An arginine at the end of a strand, met by both an aspartate and an isoleucine of the binder, marked this site on a Myxococcota [ribosomal protein bS18]-alanine N-acetyltransferase. The starting design was a 93-residue minibinder. All structures and outcomes described here came from computation, and none was measured in an assay.

Target sequence: MTEADLDQVMEIEHASFRAPWSRQVFAEELGREWAYVDVVRHREAGGRSRVVAFCNYWLVRDEVHVLNVATHPDHRRRGHGRRLMHHVVDFARRHRCRYITLEVRRSNDGALALYREFGFRSVGVRPNYYVEDSEDAIVMLLELDVPGDEPAGGG

Starting binder sequence: MRYKNPEELIESKEKREEFLKKNPEILELVEFYPIAGDVLFLEVKSKENIKKVAEIIKKFPIYGIHTIKRGNYELQLFFDKNGKLLKVYEDEQ

Predicted complex (target, then binder):
Amino acid sequence: MTEADLDQVMEIEHASFRAPWSRQVFAEELGREWAYVDVVRHREAGGRSRVVAFCNYWLVRDEVHVLNVATHPDHRRRGHGRRLMHHVVDFARRHRCRYITLEVRRSNDGALALYREFGFRSVGVRPNYYVEDSEDAIVMLLELDVPGDEPAGGG
Amino acid sequence: MRYKNPEELIESKEKREEFLKKNPEILELVEFYPIAGDVLFLEVKSKENIKKVAEIIKKFPIYGIHTIKRGNYELQLFFDKNGKLLKVYEDEQ
């Protein structure tokens, strides 16, 4: 993601969340070495490119923590979420991460189904995590194969 | 609650690591105990170990979610920042 993408990411953010991040928060993400924002671009008629989906995540020690996966409402059900998750998994493997974690709304059956296809499993529930809707979050974890067989919890 | 920066995630991981070090008897009862996020997830070696692990957790509560699992059975304990047990959920599919 570049600063040129930021307005289009903000459009998706506002369409996707009742408590959206500010433009400044996303701009600060671009400057943080541990934070990443991946985008999916679609070529429109007339040759212009539009951001239609994004994923932001953090790299922290041996873990990728996914904060958001969002698709523009007009471009949903086109495999963009799956494409983003493939990129995140590839990123985590390249960085030798052991885990990917995320929270997802209990009611988001589509996202839950997608994450289970990748091998994520539920590891907990956060009551009222999405306070604006009083909705629980499902905490999910994917364990990755780490080359070089280091035991889990080796600290 | 979403993390606002990686320090909060790191602190949570460190608390989970410390808990396991202070309670090494748990390691004989569990087969999978990832240090991931702020959830203490413990997959026990057998269903009979669920109660034993739960009793250890209750003696040394830390803030957050503690999930104890075997097969289709899941027990979740939720503690507040003062160590008070807020909720217990059981689920078996």

Carrying K13P/E14D, the binder was predicted to be far weaker than the starting design. In its first helix, Lys13 had formed salt bridges with target Asp62 and Glu63, and Glu14 with target Arg61. The variant could not be placed reliably. Proline removes the charge and may distort the helix, while aspartate shortens the acid's reach, but their effects were not separated.

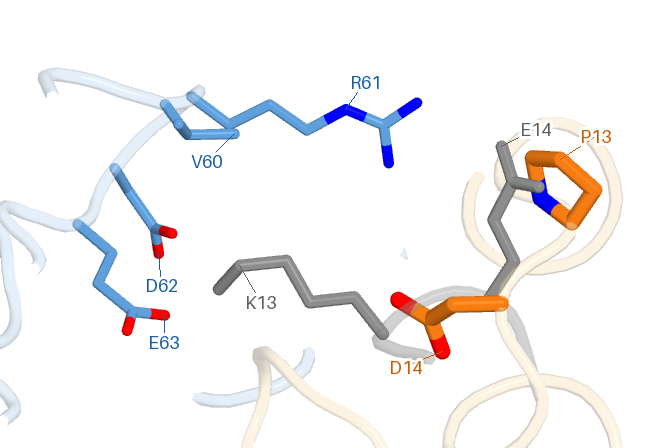
K13P/E14D is overlaid on the earlier pose near target Arg61, Asp62 and Glu63, with old side chains gray, new ones orange and target residues blue. Dashes in these pictures mark polar contacts in a single prediction; the discussion ignores those that don't recur across predictions.

E14L was evaluated next and was predicted to bind far more weakly than the starting design. Leucine could not replace the salt bridge to target Arg61, and no dependable complex emerged. A sizeable hydrophobic group may be poorly suited to this position beside a charged target loop.

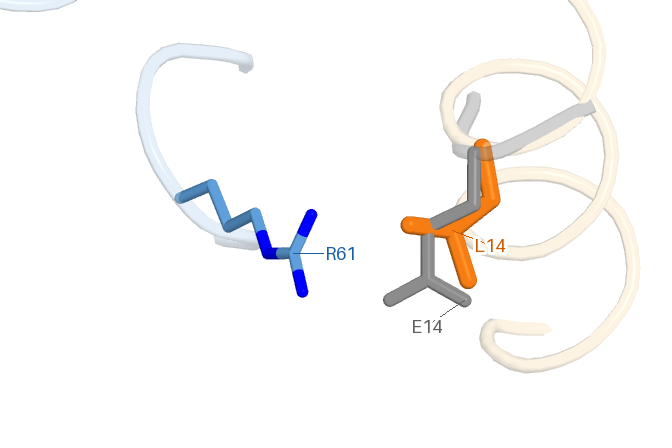
E14L is overlaid on the earlier pose beside target Arg61.

The A36G/G37S variant was modelled as binding much less tightly than the starting design. Binder Ala36 had only grazed target Glu63, Thr101 and Leu141, while the backbone of binder Gly37 had hydrogen-bonded to that glutamate. The variant's position was uncertain. Loosening the strand with glycine, or crowding the loop with serine, may have disturbed the local backbone.

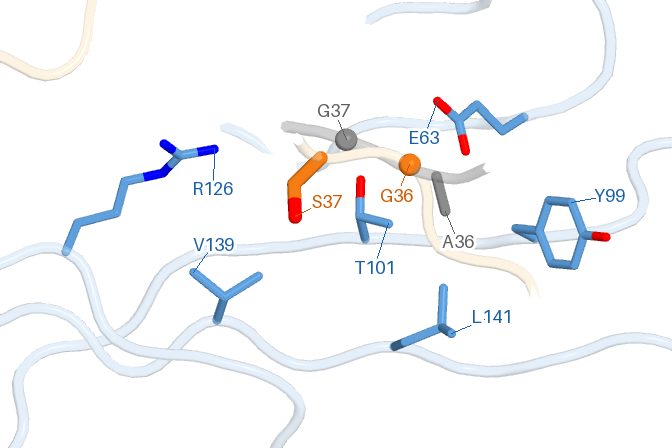
A36G/G37S is shown with target Glu63, Thr101 and Leu141.

Computationally, the binder carrying F78V bound comparably to the starting design, and the mutation was not kept. Valine in the fourth strand still rested against target Pro127, suggesting that the aromatic ring was dispensable. Elsewhere, binder Glu17 replaced Glu14 as the partner of target Arg61, and binder Tyr33 reached target Gly153.

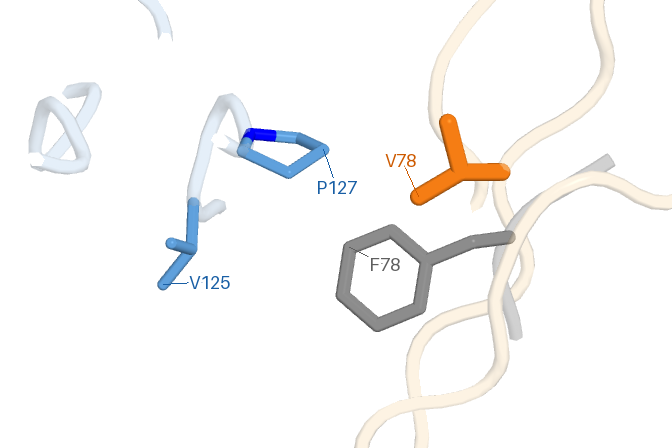
F78V is shown with target Val125 and Pro127.

Following L9H/D38S, predicted affinity fell sharply relative to the starting design. Binder Leu9 had packed against target Val60 and His65, and binder Asp38 had paired with target Arg126. Histidine made the first position more polar and serine removed the charge from the second. Either could have contributed, but there was no trustworthy pose to inspect.

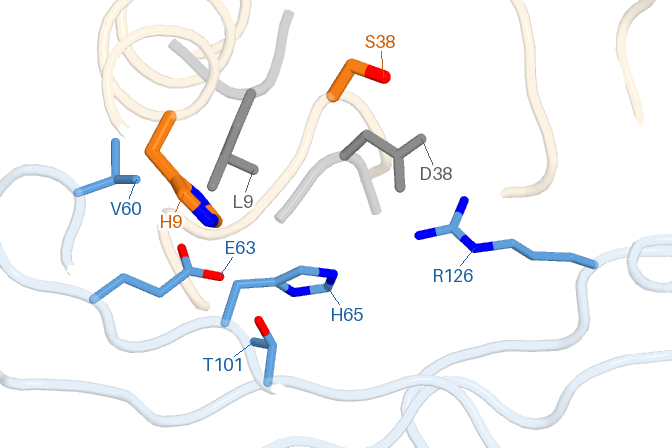
L9H/D38S is overlaid on the earlier pose near target Val60, His65 and Arg126.

The R2V/F78L variant, built from the starting design, was predicted to be the stronger binder and became the best design so far. Binder Arg2 had met target Tyr129 through packing and a backbone hydrogen bond, whereas Val2 lay against target Arg126. Binder Leu78 made no consistent contact in this model, and binder Lys69 no longer sat near the like-charged target Arg121. Removing a positive charge near target Arg126 may have helped, although neither mutation was tested alone.

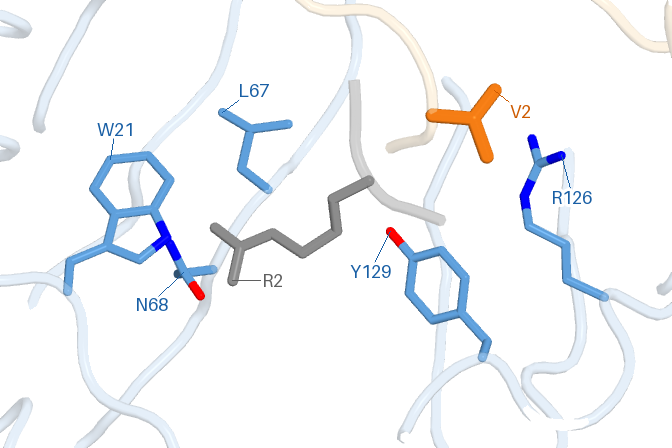
R2V is shown with target Arg126 and Tyr129.

With R16L added, the binder was expected to be stronger than the best design so far, and the mutation was carried forward. Neither arginine nor leucine at this first-helix position touched the target consistently, so the contacts did not explain the gain. An effect on the binder's own fold was possible.

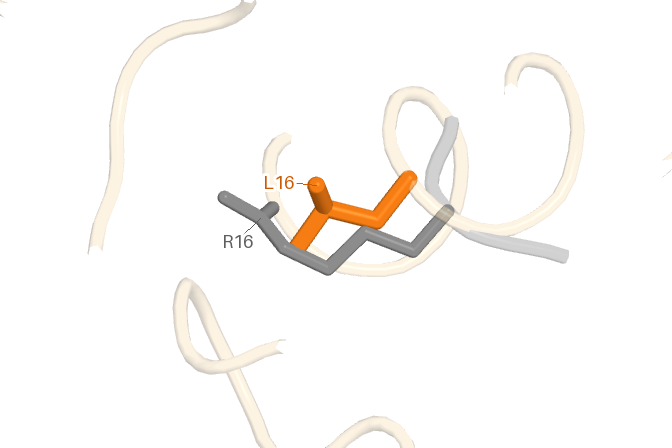
R16L is shown with no target residue near enough to draw.

On evaluation, L9A/P34D gave stronger predicted binding than the best design so far, and both mutations were retained. Binder Ala9 only brushed target Val60 and His65, where leucine had packed. In the first strand, binder Pro34 had rested on target Tyr99. Asp34 kept that contact and added a hydrogen bond to it, packing against target Leu141 and a salt bridge with target Arg121, despite lying near target Glu143. Binder Tyr3 gained contact with target His65, while binder Phe32 and Glu43 lost theirs with target Glu143 and Arg121, respectively. The new polar contacts plausibly outweighed the losses, but the gain belonged to the pair.

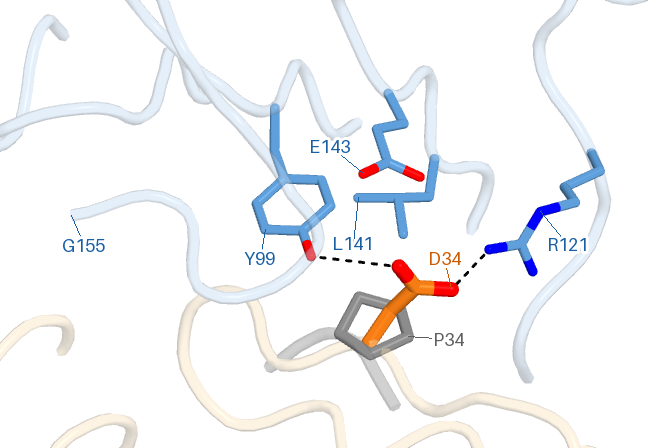
P34D is shown with target Tyr99, Arg121, Leu141 and Glu143.

The Y3R/I65V variant was predicted to hold the target far less tightly than the best design so far. Binder Val65, in the third strand, preserved isoleucine's packing against target Arg126. Binder Arg3, however, left the tyrosine's place on target His65 for target Trp21, close to the positive target Arg32. Binder Met1 lost its contacts with target Trp58, His65 and Tyr129, although binder Lys4 gained contacts with target Trp58 and Glu103. This N-terminal rearrangement seemed the likelier cause, though it was not isolated.

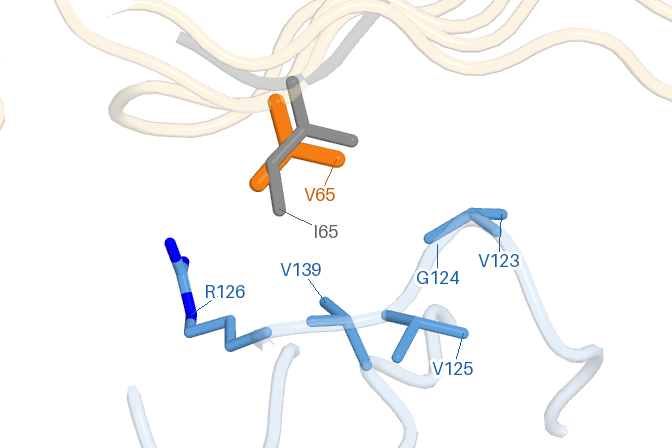
I65V is shown with target Gly124, Val125 and Arg126.

In the computation, the binder carrying A36Y compared unfavorably with the best design so far. Alanine had packed against target Tyr99; tyrosine also reached target Val123 and Leu141 and hydrogen-bonded to target Arg121 and Glu143. Yet the salt bridges from binder Asp34 to target Arg121 and from binder Lys13 to target Asp62 disappeared, as did binder Tyr3's packing. Target Arg98 now paired with Asp34 but also lay near Lys13. The bulky ring apparently made its contacts at the expense of existing ones.

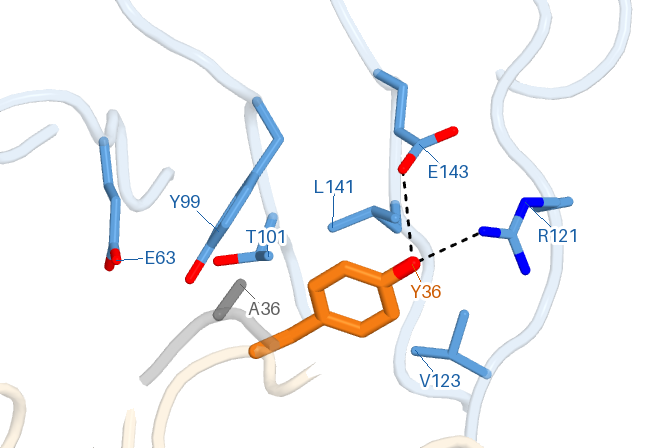
A36Y is shown with target Tyr99, Arg121, Val123, Leu141 and Glu143.

Computed affinity following Y3F/D34E stayed near that of the best design so far, which remained unchanged. Binder Phe3 only skimmed target Trp58 and His65. Binder Glu34 kept the packing and the salt bridge to target Arg121 but lost the hydrogen bond to target Tyr99, suggesting that this bond was not essential.

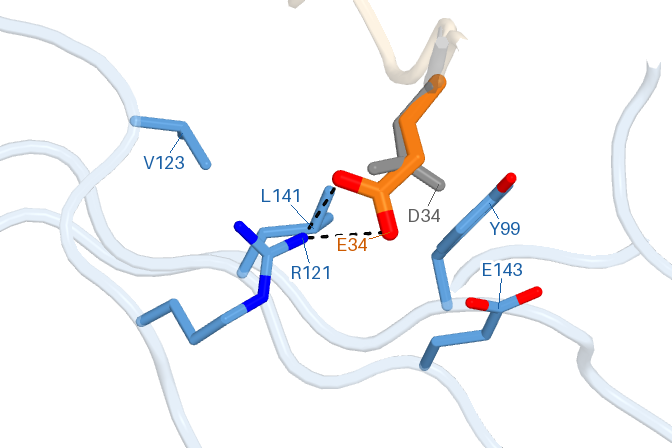
D34E is shown with target Tyr99, Arg121, Leu141 and Glu143.

Built from the best design so far, the N82D variant was predicted to be neither stronger nor weaker, and was not kept. This binder loop position had no lasting target contact as either amide or acid, consistent with the added charge mattering little.

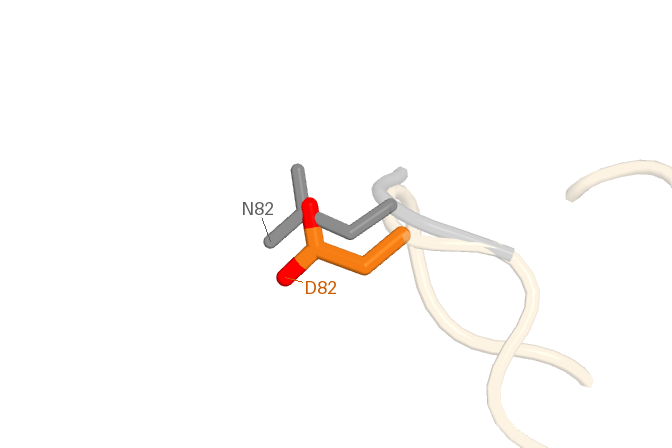
N82D is shown with no target residue in drawing range.

Carrying D34M/Q76K, the binder was expected to be weaker than the best design so far. Binder Met34 packed against target Tyr99, Leu141 and Glu143 but made none of aspartate's polar contacts. In the fourth strand, binder Lys76 still lay on target Gly124 and Val125 but lacked glutamine's hydrogen bond to the Val125 backbone. Binder Thr67 also stopped packing against target Val123. Lost polar contacts at either mutated position could have accounted for the decline.

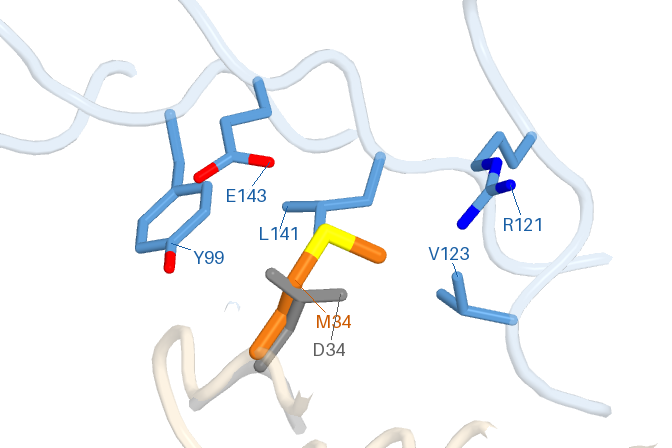
D34M is shown with target Tyr99, Arg121, Leu141 and Glu143.

D34Q, evaluated alone, was modelled as binding about as strongly as the best design so far, and aspartate was retained. Glutamine kept the packing against target Tyr99 and Leu141 and hydrogen-bonded to target Arg121 and Glu143. A negative charge thus seemed unnecessary, perhaps because the amide gave up both the attraction to the arginine's charge and the repulsion from the glutamate.

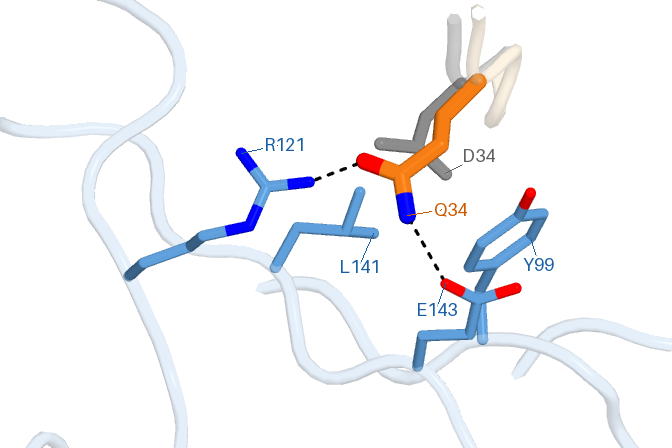
D34Q is shown with target Tyr99, Arg121, Leu141 and Glu143.

The D38P/F41W variant was predicted to bind much less tightly than the best design so far. Binder Asp38 had formed the salt bridge with target Arg126, and Phe41, in the binder's second strand, had covered target Arg121 and Val123. No reliable arrangement was found. The lost charge, a constrained loop or the larger ring might each have been responsible.

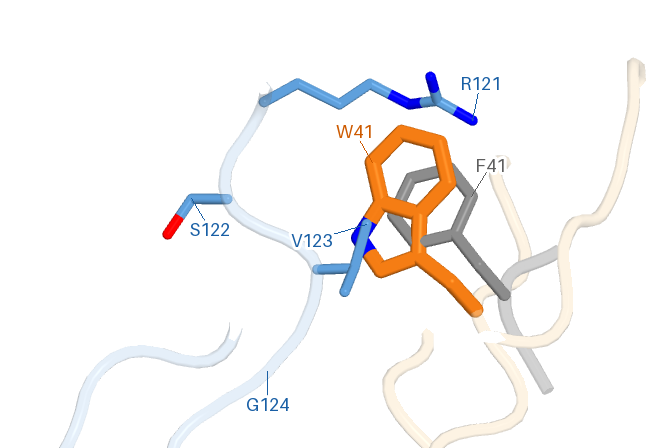
F41W is shown with target Arg121, Ser122, Val123 and Gly124.

Following E14A, predicted affinity was maintained relative to the best design so far, and the mutation was not adopted. Alanine gave up the salt bridge to target Arg61, while binder Tyr33 gained contact with target Gly153. The bridge therefore appeared dispensable here. The earlier E14L penalty may have reflected leucine itself or the different background sequence.

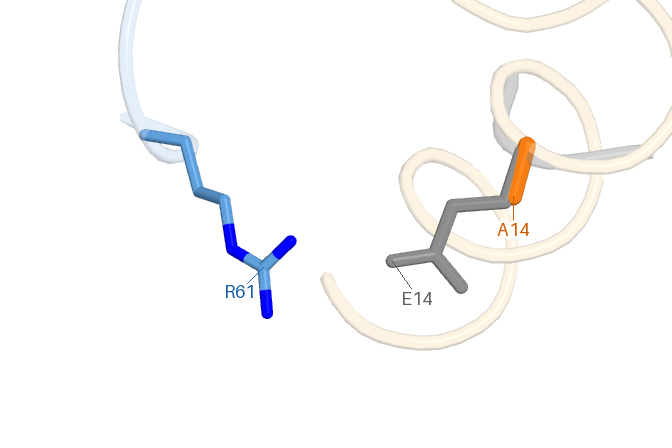
E14A is shown beside target Arg61.

The best design overall carried R2V/L9A/R16L/P34D/F78L. It was predicted to bind far better than the starting design, and its interface was modelled with confidence.

Final binder sequence: MVYKNPEEAIESKEKLEEFLKKNPEILELVEFYDIAGDVLFLEVKSKENIKKVAEIIKKFPIYGIHTIKRGNYELQLLFDKNGKLLKVYEDEQ

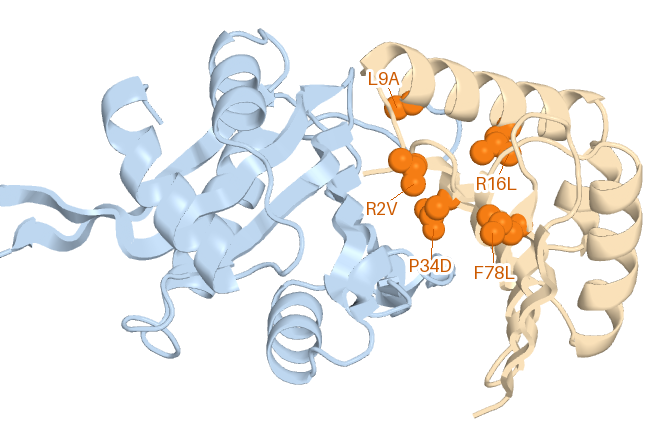
The final complex is shown with the target pale blue, the binder pale orange and side chains that differ from the start as orange spheres.

Taken together, the predictions favored a binder whose N-terminal Met1, Val2 and Tyr3 laid uncharged side chains on target Trp58, His65, Arg126 and Tyr129. Binder position 34 suited an acid or amide able to engage target Arg121 while packing against target Tyr99 and Leu141, and alanine was preferred to tyrosine at position 36. Leucine was favored over arginine at binder position 16 without evident contact, while position 78 tolerated smaller hydrophobic residues.

The favored design also retained binder Lys13 opposite target Asp62 and Glu63, binder Gly37 and Asp38 facing target Glu63 and Arg126, and binder Phe41, Thr67 and Gln76 along the target strand from Arg121 to Val125. Support for these came only from modelled contacts or paired mutations. The predictions argued against leucine at binder position 14 and, less directly, against proline at 13 or 38 and arginine at 3. They also gave no reward for added bulk that displaced established contacts.